Student: The target is the divalent-cation tolerance protein CutA from Campylobacterota: MKVSDYCTITTTTDNQENVELITQTLLQKELAACVQTSSIESSYRWRGKIITSKEIRLDIKTKVSLFDEVKEAIEALHTYDVPEILMIKIDAASHNYLHWIDDETVKPHYTETVTDALLQKL

The starting binder is a nanobody, numbered sequentially along its chain: QVQLVESGGGLVQPGGSLRLSCAASGFTMSEYFQSWVRQAPGEGFEWVSSIRRDGKIYDGDSAKGRFTTSRDDAKNTLYLQMSNLQPEDTGVYYCATAFSDNPRSSTWSWGQGTQVTVSS

Here is the predicted structure of the unmutated complex.
């Protein structure tokens, strides 16, 4: 296993329903081992003013190979027009933690092997 | 006032078809995000499908190959055409829309749901 095959994906939302739908979908589809939440404040420009609003950040522990599928799931559920979807690769981690991410997520997809496609749950 | 009213649910035999409708009033659907979400008895919510403001449609695993989401802008109505229904599709189906006042906030509005029961 290579540490660089693992990542955290971040997104933010302002409502708990979005947190619940995104989290449930990612875990049910085995696209993430864990979804962690934290309360944040975001400051940004809107209509010529700087405003601050409360949001919830989701930190999604998964594999780099699953980024496109996680992104698509977030886009399908996210209520913002342009949601944050950022991937941060892991530089170092404990071996057992990375093993757990592998155990809790679907196997990588390979375009050249029919066997991997047939093993994907429908 | 904003309102979503689902209809078209009912009792159907396995393998059957239903078309759910979600009529919107008080806003224009094509300007916002909509989603179909379902809940079986004693279960959490399961995402079924979504349509974003740009018209892009996303299908959940339970919907792929069997359900088709569409929106009729002239009627301000969202549809879910369901085919090959199975007992595990039983549940209350909700239509939901999200409003955004700015790029980092949103407000949900949900319908009351329509019951779908698949049994012989």
């Amino acid at each position: 296993m290579k540490v660089s095959d693992y990542c955290t994906i971040t997104t933010t939302t302002d409502n708990q329903e979005n947190v619940e739908l995104i989290t449930q979908t990612l875990l049910q589809k085995e696209l993430a081992a864990c979804v962690q939440t934290s309360s944040i404040e975001s400051s940004y420009r809107w209509r010529g003013k700087i405003i601050t609003s409360k949001e919830i950040r989701l930190d999604i522990k998964t594999k780099v190979s699953l980024f496109d599928e996680v992104k698509e799931a977030i886009e399908a559920l996210h209520t913002y027009d342009v949601p944050e979807i950022l991937m941060i690769k892991i530089d170092a981690a404990s071996h057992n933690y990375l093993h757990w991410i592998d155990d809790e997520t679907v196997k990588p997809h390979y375009t050249e092997t029919v066997t991997d496609a047939l093993l994907q749950k429908l | 006032q904003v309102q979503l009213v689902e209809s078209g649910g009912g009792l159907v035999q396995p393998g059957g078809s239903l078309r759910l409708s979600c009529a919107a009033s008080g806003f224009t659907m094509s300007e916002y995000f909509q989603s179909w979400v379902r809940q079986a008895p004693g279960e959490g919510f399961e995402w079924v499908s979504s349509i974003r403001r740009d018209g892009k449609i996303y299908d959940g695993d339970s919907a792929k190959g069997r359900f088709t989401t569409s929106r009729d802008d002239a009627k301000n109505t969202l549809y879910l055409q369901m085919s090959n229904l199975q007992p595990e599709d039983t549940g209350v189906y909700y239509c939901a829309t999200a409003f955004s006042d700015n790029p980092r906030s949103s407000t949900w509005s949900w319908g009351q749901g329509t019951q779908v029961t698949v049994s012989s």

Tutor: All the structures and binding effects discussed here are computed predictions, not measurements.

Student: Does a binder with lysine in place of both Arg52 and Arg104 bind more weakly?

Tutor: No, predicted binding looks unaffected. Lys52 keeps hydrogen bonds to the backbone of target Glu75 and His78 but loses the one to Tyr80. Lys104 trades a hydrogen bond to the backbone of target Val82 for a salt bridge with Glu55. Both side chains remain long and positive, which probably preserves the fit. The starting binder remains the parent sequence, on which the next changes are made.

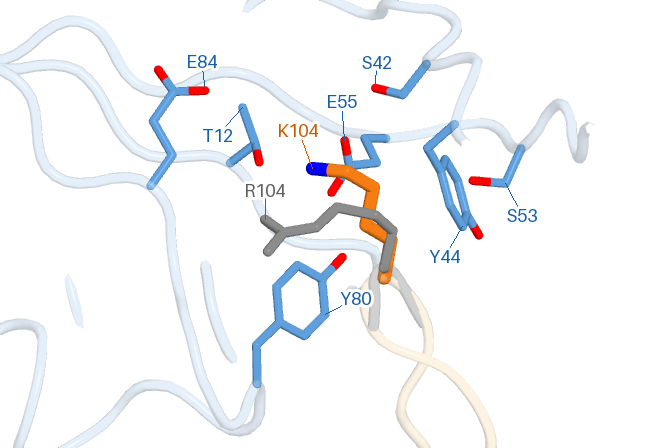
Lysine (orange) in place of binder Arg104 (gray), with target residues including Tyr44, Glu55 and Tyr80 in blue. The close-ups each come from a single predicted structure, whose polar contacts are dashed; the discussion ignores those that don't recur across predictions.

Student: Would glutamate in place of Arg52, with isoleucine in place of Pro103, strengthen the binder's grip?

Tutor: No, the predicted grip is far weaker, with no reliable bound structure. Glutamate cannot donate arginine's hydrogen bonds to the target backbone and may repel target Asp81. Losing proline's fit against target Tyr44 and Trp46 could also contribute.

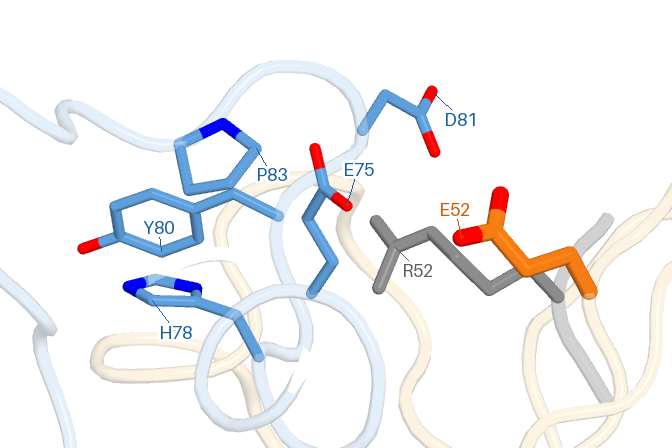
Glutamate in place of binder Arg52, overlaid on the parent's pose near target Glu75, His78, Tyr80 and Asp81.

Student: Do alanine in place of Ser105 and proline in place of Ser106 bring about stronger binding than the parent sequence has?

Tutor: No, modelled binding weakens sharply, and the binder's placement becomes uncertain. Ser105 only grazes the target, but Ser106 hydrogen-bonds to target Asp14, Asn15 and Thr79. Proline has neither a hydroxyl nor a backbone NH, making it the likelier cause.

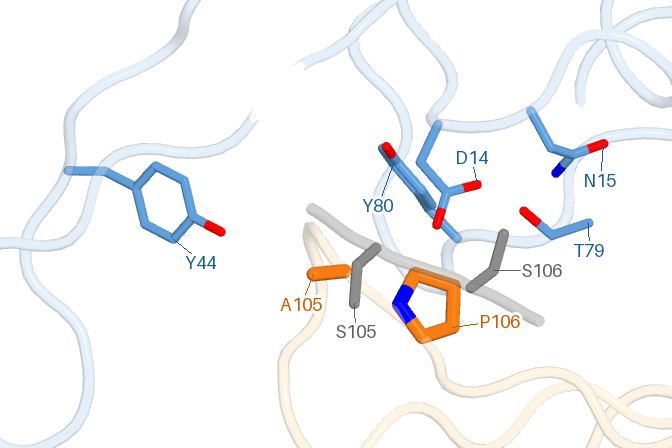
Alanine in place of binder Ser105 and proline in place of Ser106, near target Asp14, Asn15, Thr79 and Tyr80.

Student: Say whether glutamate in place of Ser106 raises binding.

Tutor: It doesn't; it greatly lowers predicted binding, leaving no convincing complex. Serine's small polar niche against target Tyr80 probably cannot take a longer side chain, especially one bringing negative charge toward target Asp14.

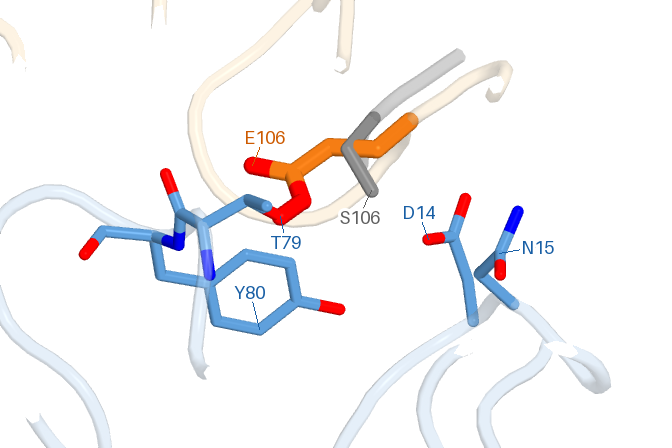
Glutamate in place of binder Ser106, among target Asp14, Asn15, Thr79 and Tyr80.

Student: Would swapping the parent sequence for a design with histidine in place of Arg53 improve our hit?

Tutor: No, a large predicted setback. Arg53, in CDR2, forms a salt bridge with target Asp81. Histidine is shorter and mostly neutral, so it plausibly loses that pairing, though there is no dependable structure to inspect.

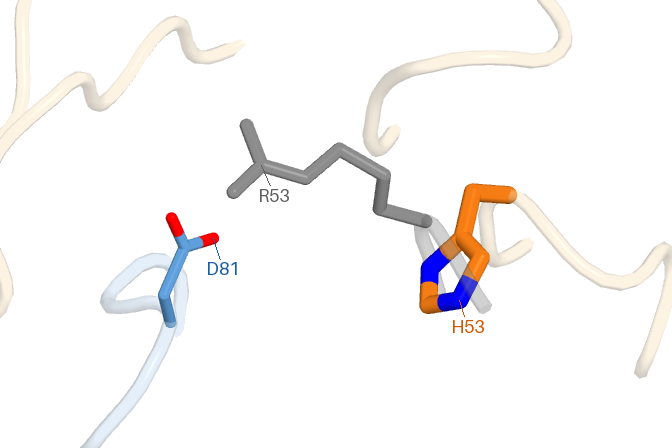
Histidine in place of binder Arg53, beside target Asp81.

Student: Does arginine in place of Asn102 weaken binding?

Tutor: No, it strengthens predicted binding, and this design becomes the parent sequence. Asn102, in CDR3, hydrogen-bonds to target Tyr44 and rests against both Tyr44 and Trp46. Arginine keeps only the Trp46 contact. A cation can pair well with an aromatic ring, but the contacts alone don't explain the gain.

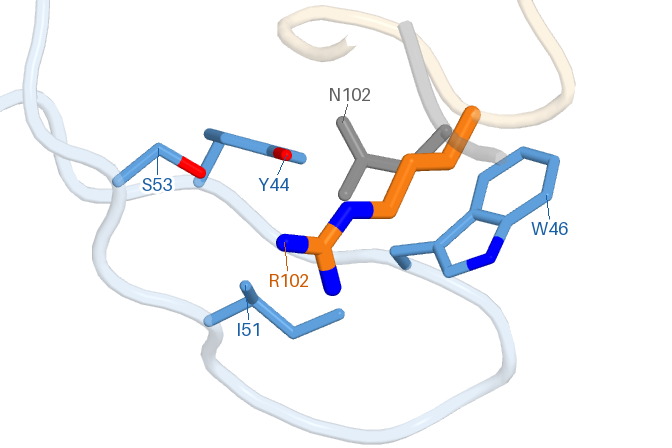
Arginine in place of binder Asn102, near target Tyr44 and Trp46.

Student: Would lysine in place of Arg53, with aspartate in place of Arg102, strengthen the grip?

Tutor: No, computed binding stays roughly where it was, so the parent sequence stands. Lys53 retains the salt bridge to target Asp81, while Asp102 contacts target Tyr44 and Trp46 much as asparagine does. Positive charge at 102 therefore seems dispensable, although the two changes could offset each other.

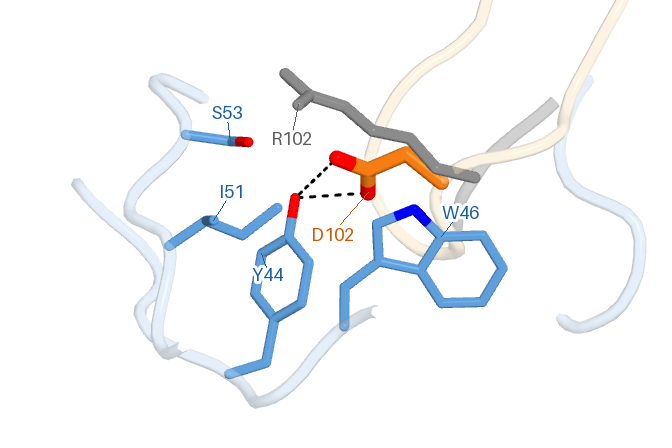
Aspartate in place of binder Arg102, near target Tyr44 and Trp46.

Student: Do phenylalanine in place of Arg52 and tyrosine in place of Arg104 bring about stronger binding?

Tutor: No, predicted binding weakens greatly, and no trustworthy arrangement emerges. Both arginines donate hydrogen bonds to the target backbone near acidic residues. Rigid, uncharged rings probably suit such sites poorly, but their separate effects are unknown.

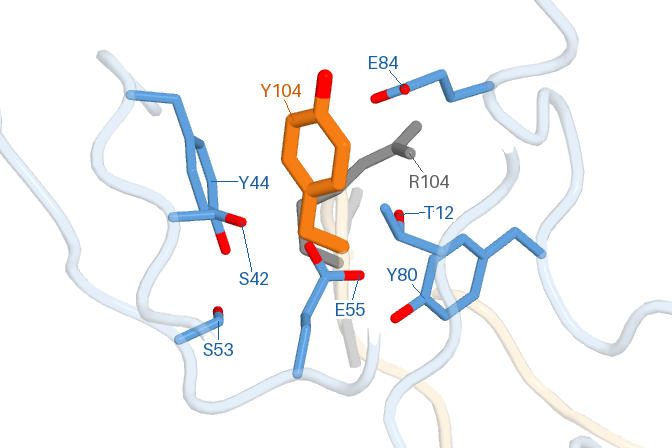
Tyrosine in place of binder Arg104, near target Tyr44, Glu55 and Tyr80.

Student: Say whether lysine in place of Arg104, on its own, raises binding.

Tutor: It doesn't; predicted binding is flat, and the parent sequence keeps arginine. Lysine still lies against target Tyr44, Glu55 and Tyr80. It adds contact with Ser42 and the Glu55 salt bridge but gives up the Val82 backbone bond, apparently an even trade.

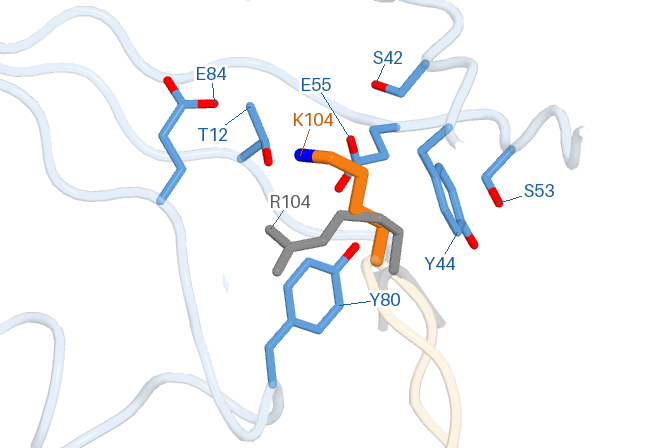
Lysine in place of binder Arg104, among target Ser42, Tyr44, Glu55 and Tyr80.

Student: Would moving to glutamine in place of Ser100 and methionine in place of Trp108 improve our hit?

Tutor: Yes, a predicted improvement, and both changes carry forward. Ser100 hardly reaches the target, whereas the longer glutamine lies against target Tyr80 and hydrogen-bonds to the backbone of Asp81. Met108 stays against target Asn15 and Thr79 but loses tryptophan's Asn15 hydrogen bond and Glu17 contact. Binder Trp110 also settles onto target Leu21. Either change could supply the benefit.

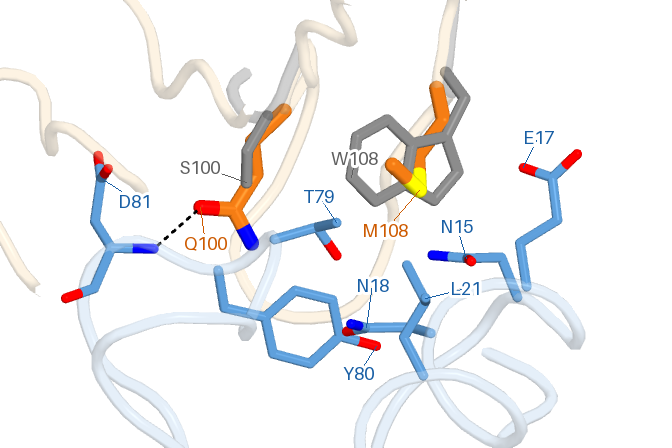
Glutamine in place of binder Ser100 and methionine in place of Trp108, near target Asn15, Thr79, Tyr80 and Asp81.

Student: Do glycine in place of Ala98 and lysine in place of Arg104 weaken binding?

Tutor: No, they strengthen it in the prediction, and both join the parent sequence. Glycine gives up most of alanine's contact with target Thr79, and Lys104 again pairs with target Glu55. Binder Met108 gains contact with target Leu21, while binder Ser106 loses its bond to target Asn15. Lysine alone is neutral in the earlier parent, so glycine or the combination may matter, perhaps by letting CDR3 settle differently.

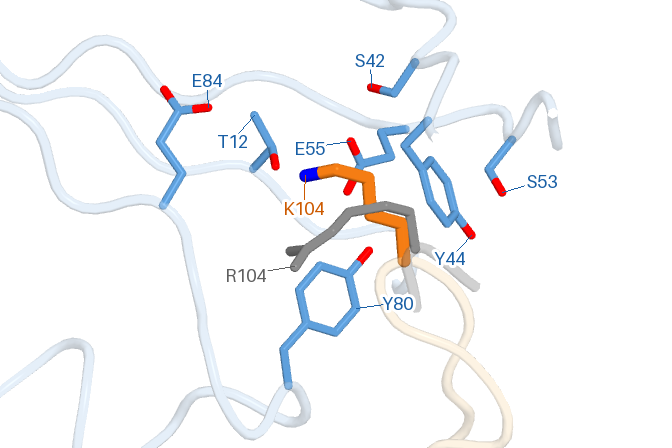
Lysine in place of binder Arg104, with target Ser42, Tyr44, Glu55 and Tyr80.

Student: Would aspartate in place of Lys56, with isoleucine in place of Lys104, strengthen the grip?

Tutor: No, it greatly weakens the modelled grip. Neither residue at 56 makes lasting contact with the target. Ile104 loses the salt bridge to target Glu55 and the contacts with Tyr80, lying against Trp46 and Ile51 instead. Binder Pro103, Ser106 and Met108 lose contacts too, suggesting that a long cation at 104 anchors much of CDR3.

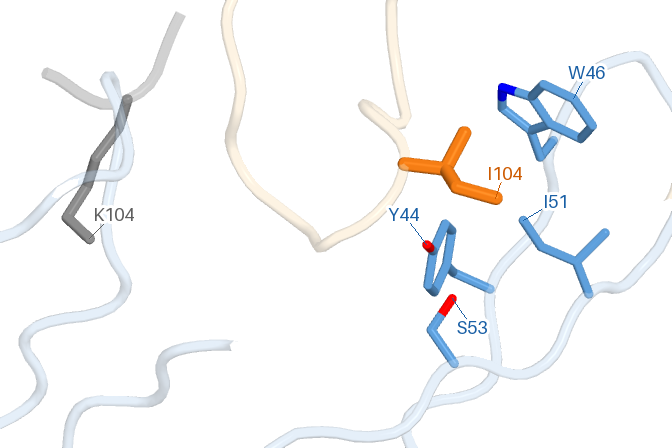
Isoleucine in place of binder Lys104, with the parent overlaid on the new pose near target Tyr44, Trp46 and Ile51.

Student: Do leucine in place of Phe33 and lysine in place of Arg53 bring about stronger binding than the parent sequence has?

Tutor: Yes, stronger binding is predicted, and both are kept. Leu33, in CDR1, still touches target Leu77, and Lys53 still pairs with target Asp81. The gain may be indirect: binder Arg52 adds its own salt bridge to Asp81, and binder Asp61 rests against target Lys29. On the other hand, binder Lys64 approaches that same positive Lys29, and binder Met108 leaves target Asn15.

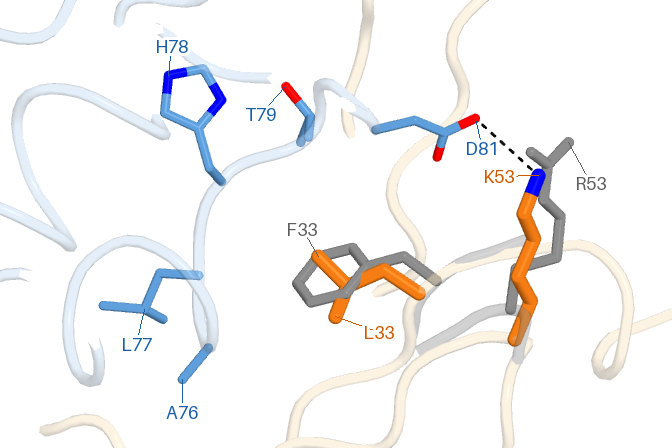
Leucine in place of binder Phe33 and lysine in place of Arg53, near target Leu77 and Asp81.

Student: Say whether aspartate in place of Tyr58, with tyrosine in place of Gly98, raises binding.

Tutor: It doesn't; it lowers predicted binding. Tyr58 covers Glu72, Glu75 and Ala76 on a target helix, whereas aspartate keeps only the Ala76 packing and puts negative charge near Glu72. Tyr98 gains contact with target Leu77 and Thr79, but binder Arg52 loses its hydrogen bonds to the target backbone. Repulsion, added bulk or both may be responsible.

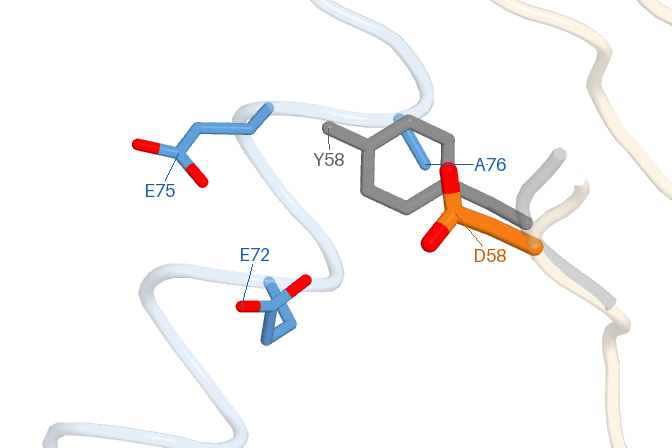
Aspartate in place of binder Tyr58, beside target Glu72, Glu75 and Ala76.

Student: Would a design with isoleucine in place of Leu33 and arginine in place of Lys104 improve our hit?

Tutor: No, a predicted setback. Isoleucine, which branches closer to the backbone, loses the contact with target Leu77. Arg104 trades the target Glu55 salt bridge for the Val82 backbone bond, and binder Arg52 loses its bridge to target Asp81. Since arginine and lysine tie at 104 in an earlier comparison, isoleucine is the likelier cause, though it isn't tested alone.

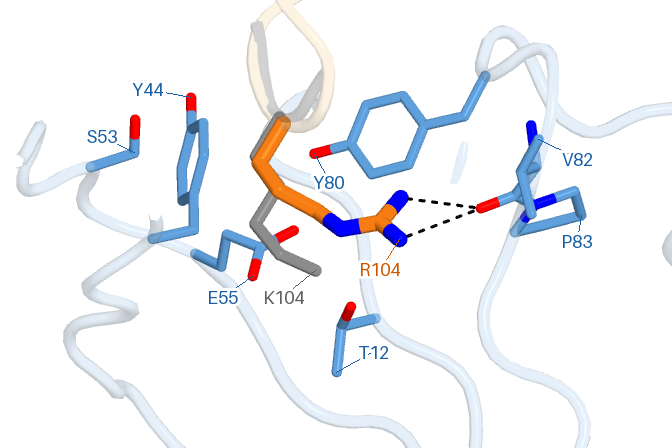
Arginine in place of binder Lys104, near target Tyr44, Glu55, Tyr80 and Val82.

Student: Do leucine in place of Arg52 and asparagine in place of Thr107 weaken binding?

Tutor: Yes, predicted binding falls steeply, with no credible docking. Thr107 only brushes the target, so the loss probably comes from leucine, whose side chain can neither hydrogen-bond to the target backbone nor pair with target Asp81 as arginine does.

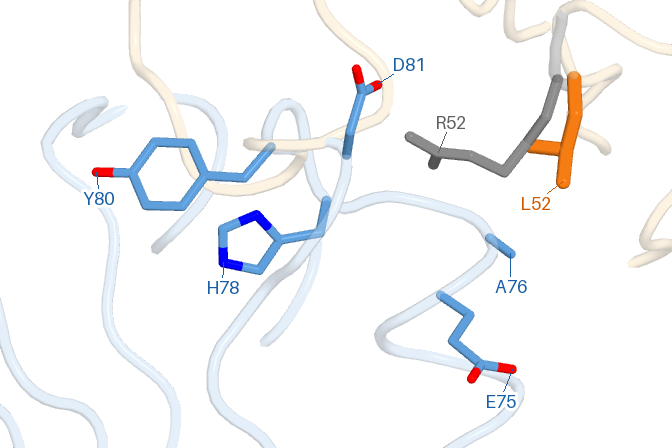
Leucine in place of binder Arg52, overlaid on the parent's pose near target Glu75, His78, Tyr80 and Asp81.

Student: Which design comes out best overall?

Tutor: The one carrying Leu33, Lys53, Gly98, Gln100, Arg102, Lys104 and Met108. It is predicted to bind far better than the start, with a confidently modelled interface: QVQLVESGGGLVQPGGSLRLSCAASGFTMSEYLQSWVRQAPGEGFEWVSSIRKDGKIYDGDSAKGRFTTSRDDAKNTLYLQMSNLQPEDTGVYYCATGFQDRPKSSTMSWGQGTQVTVSS

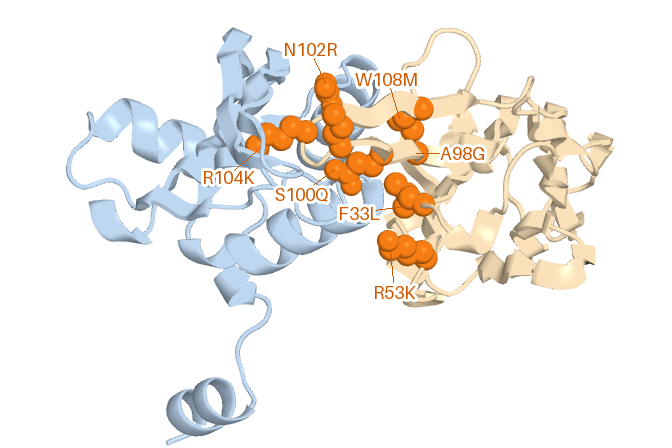
The final complex, with the target pale blue, the binder pale orange and side chains that differ from the start as orange spheres.

Student: So what does this target want from a binder?

Tutor: The predictions favor long, positive side chains at three binder positions. At 52, arginine engages target Asp81 and the backbone of Glu75, His78 and Tyr80, with lysine tolerated. At 53, lysine or arginine pairs with Asp81. At 104, either one lies against target Tyr44 and Tyr80, with lysine bridging to Glu55.

They also favor a small, polar serine at 106 against target Asp14 and Thr79. Binder Leu33, Trp47 and Tyr58 cover the target helix around Ala76 and Leu77, while binder Arg102 and Pro103 meet target Trp46. Gly98, Gln100 and Met108 are favored too, though, like Leu33, only as parts of paired changes.

The predictions argue against neutral or acidic replacements for the three cations, and against glutamate or proline at 106. More tentatively, they disfavor aspartate at 58, a bulky ring at 98 and isoleucine at 33.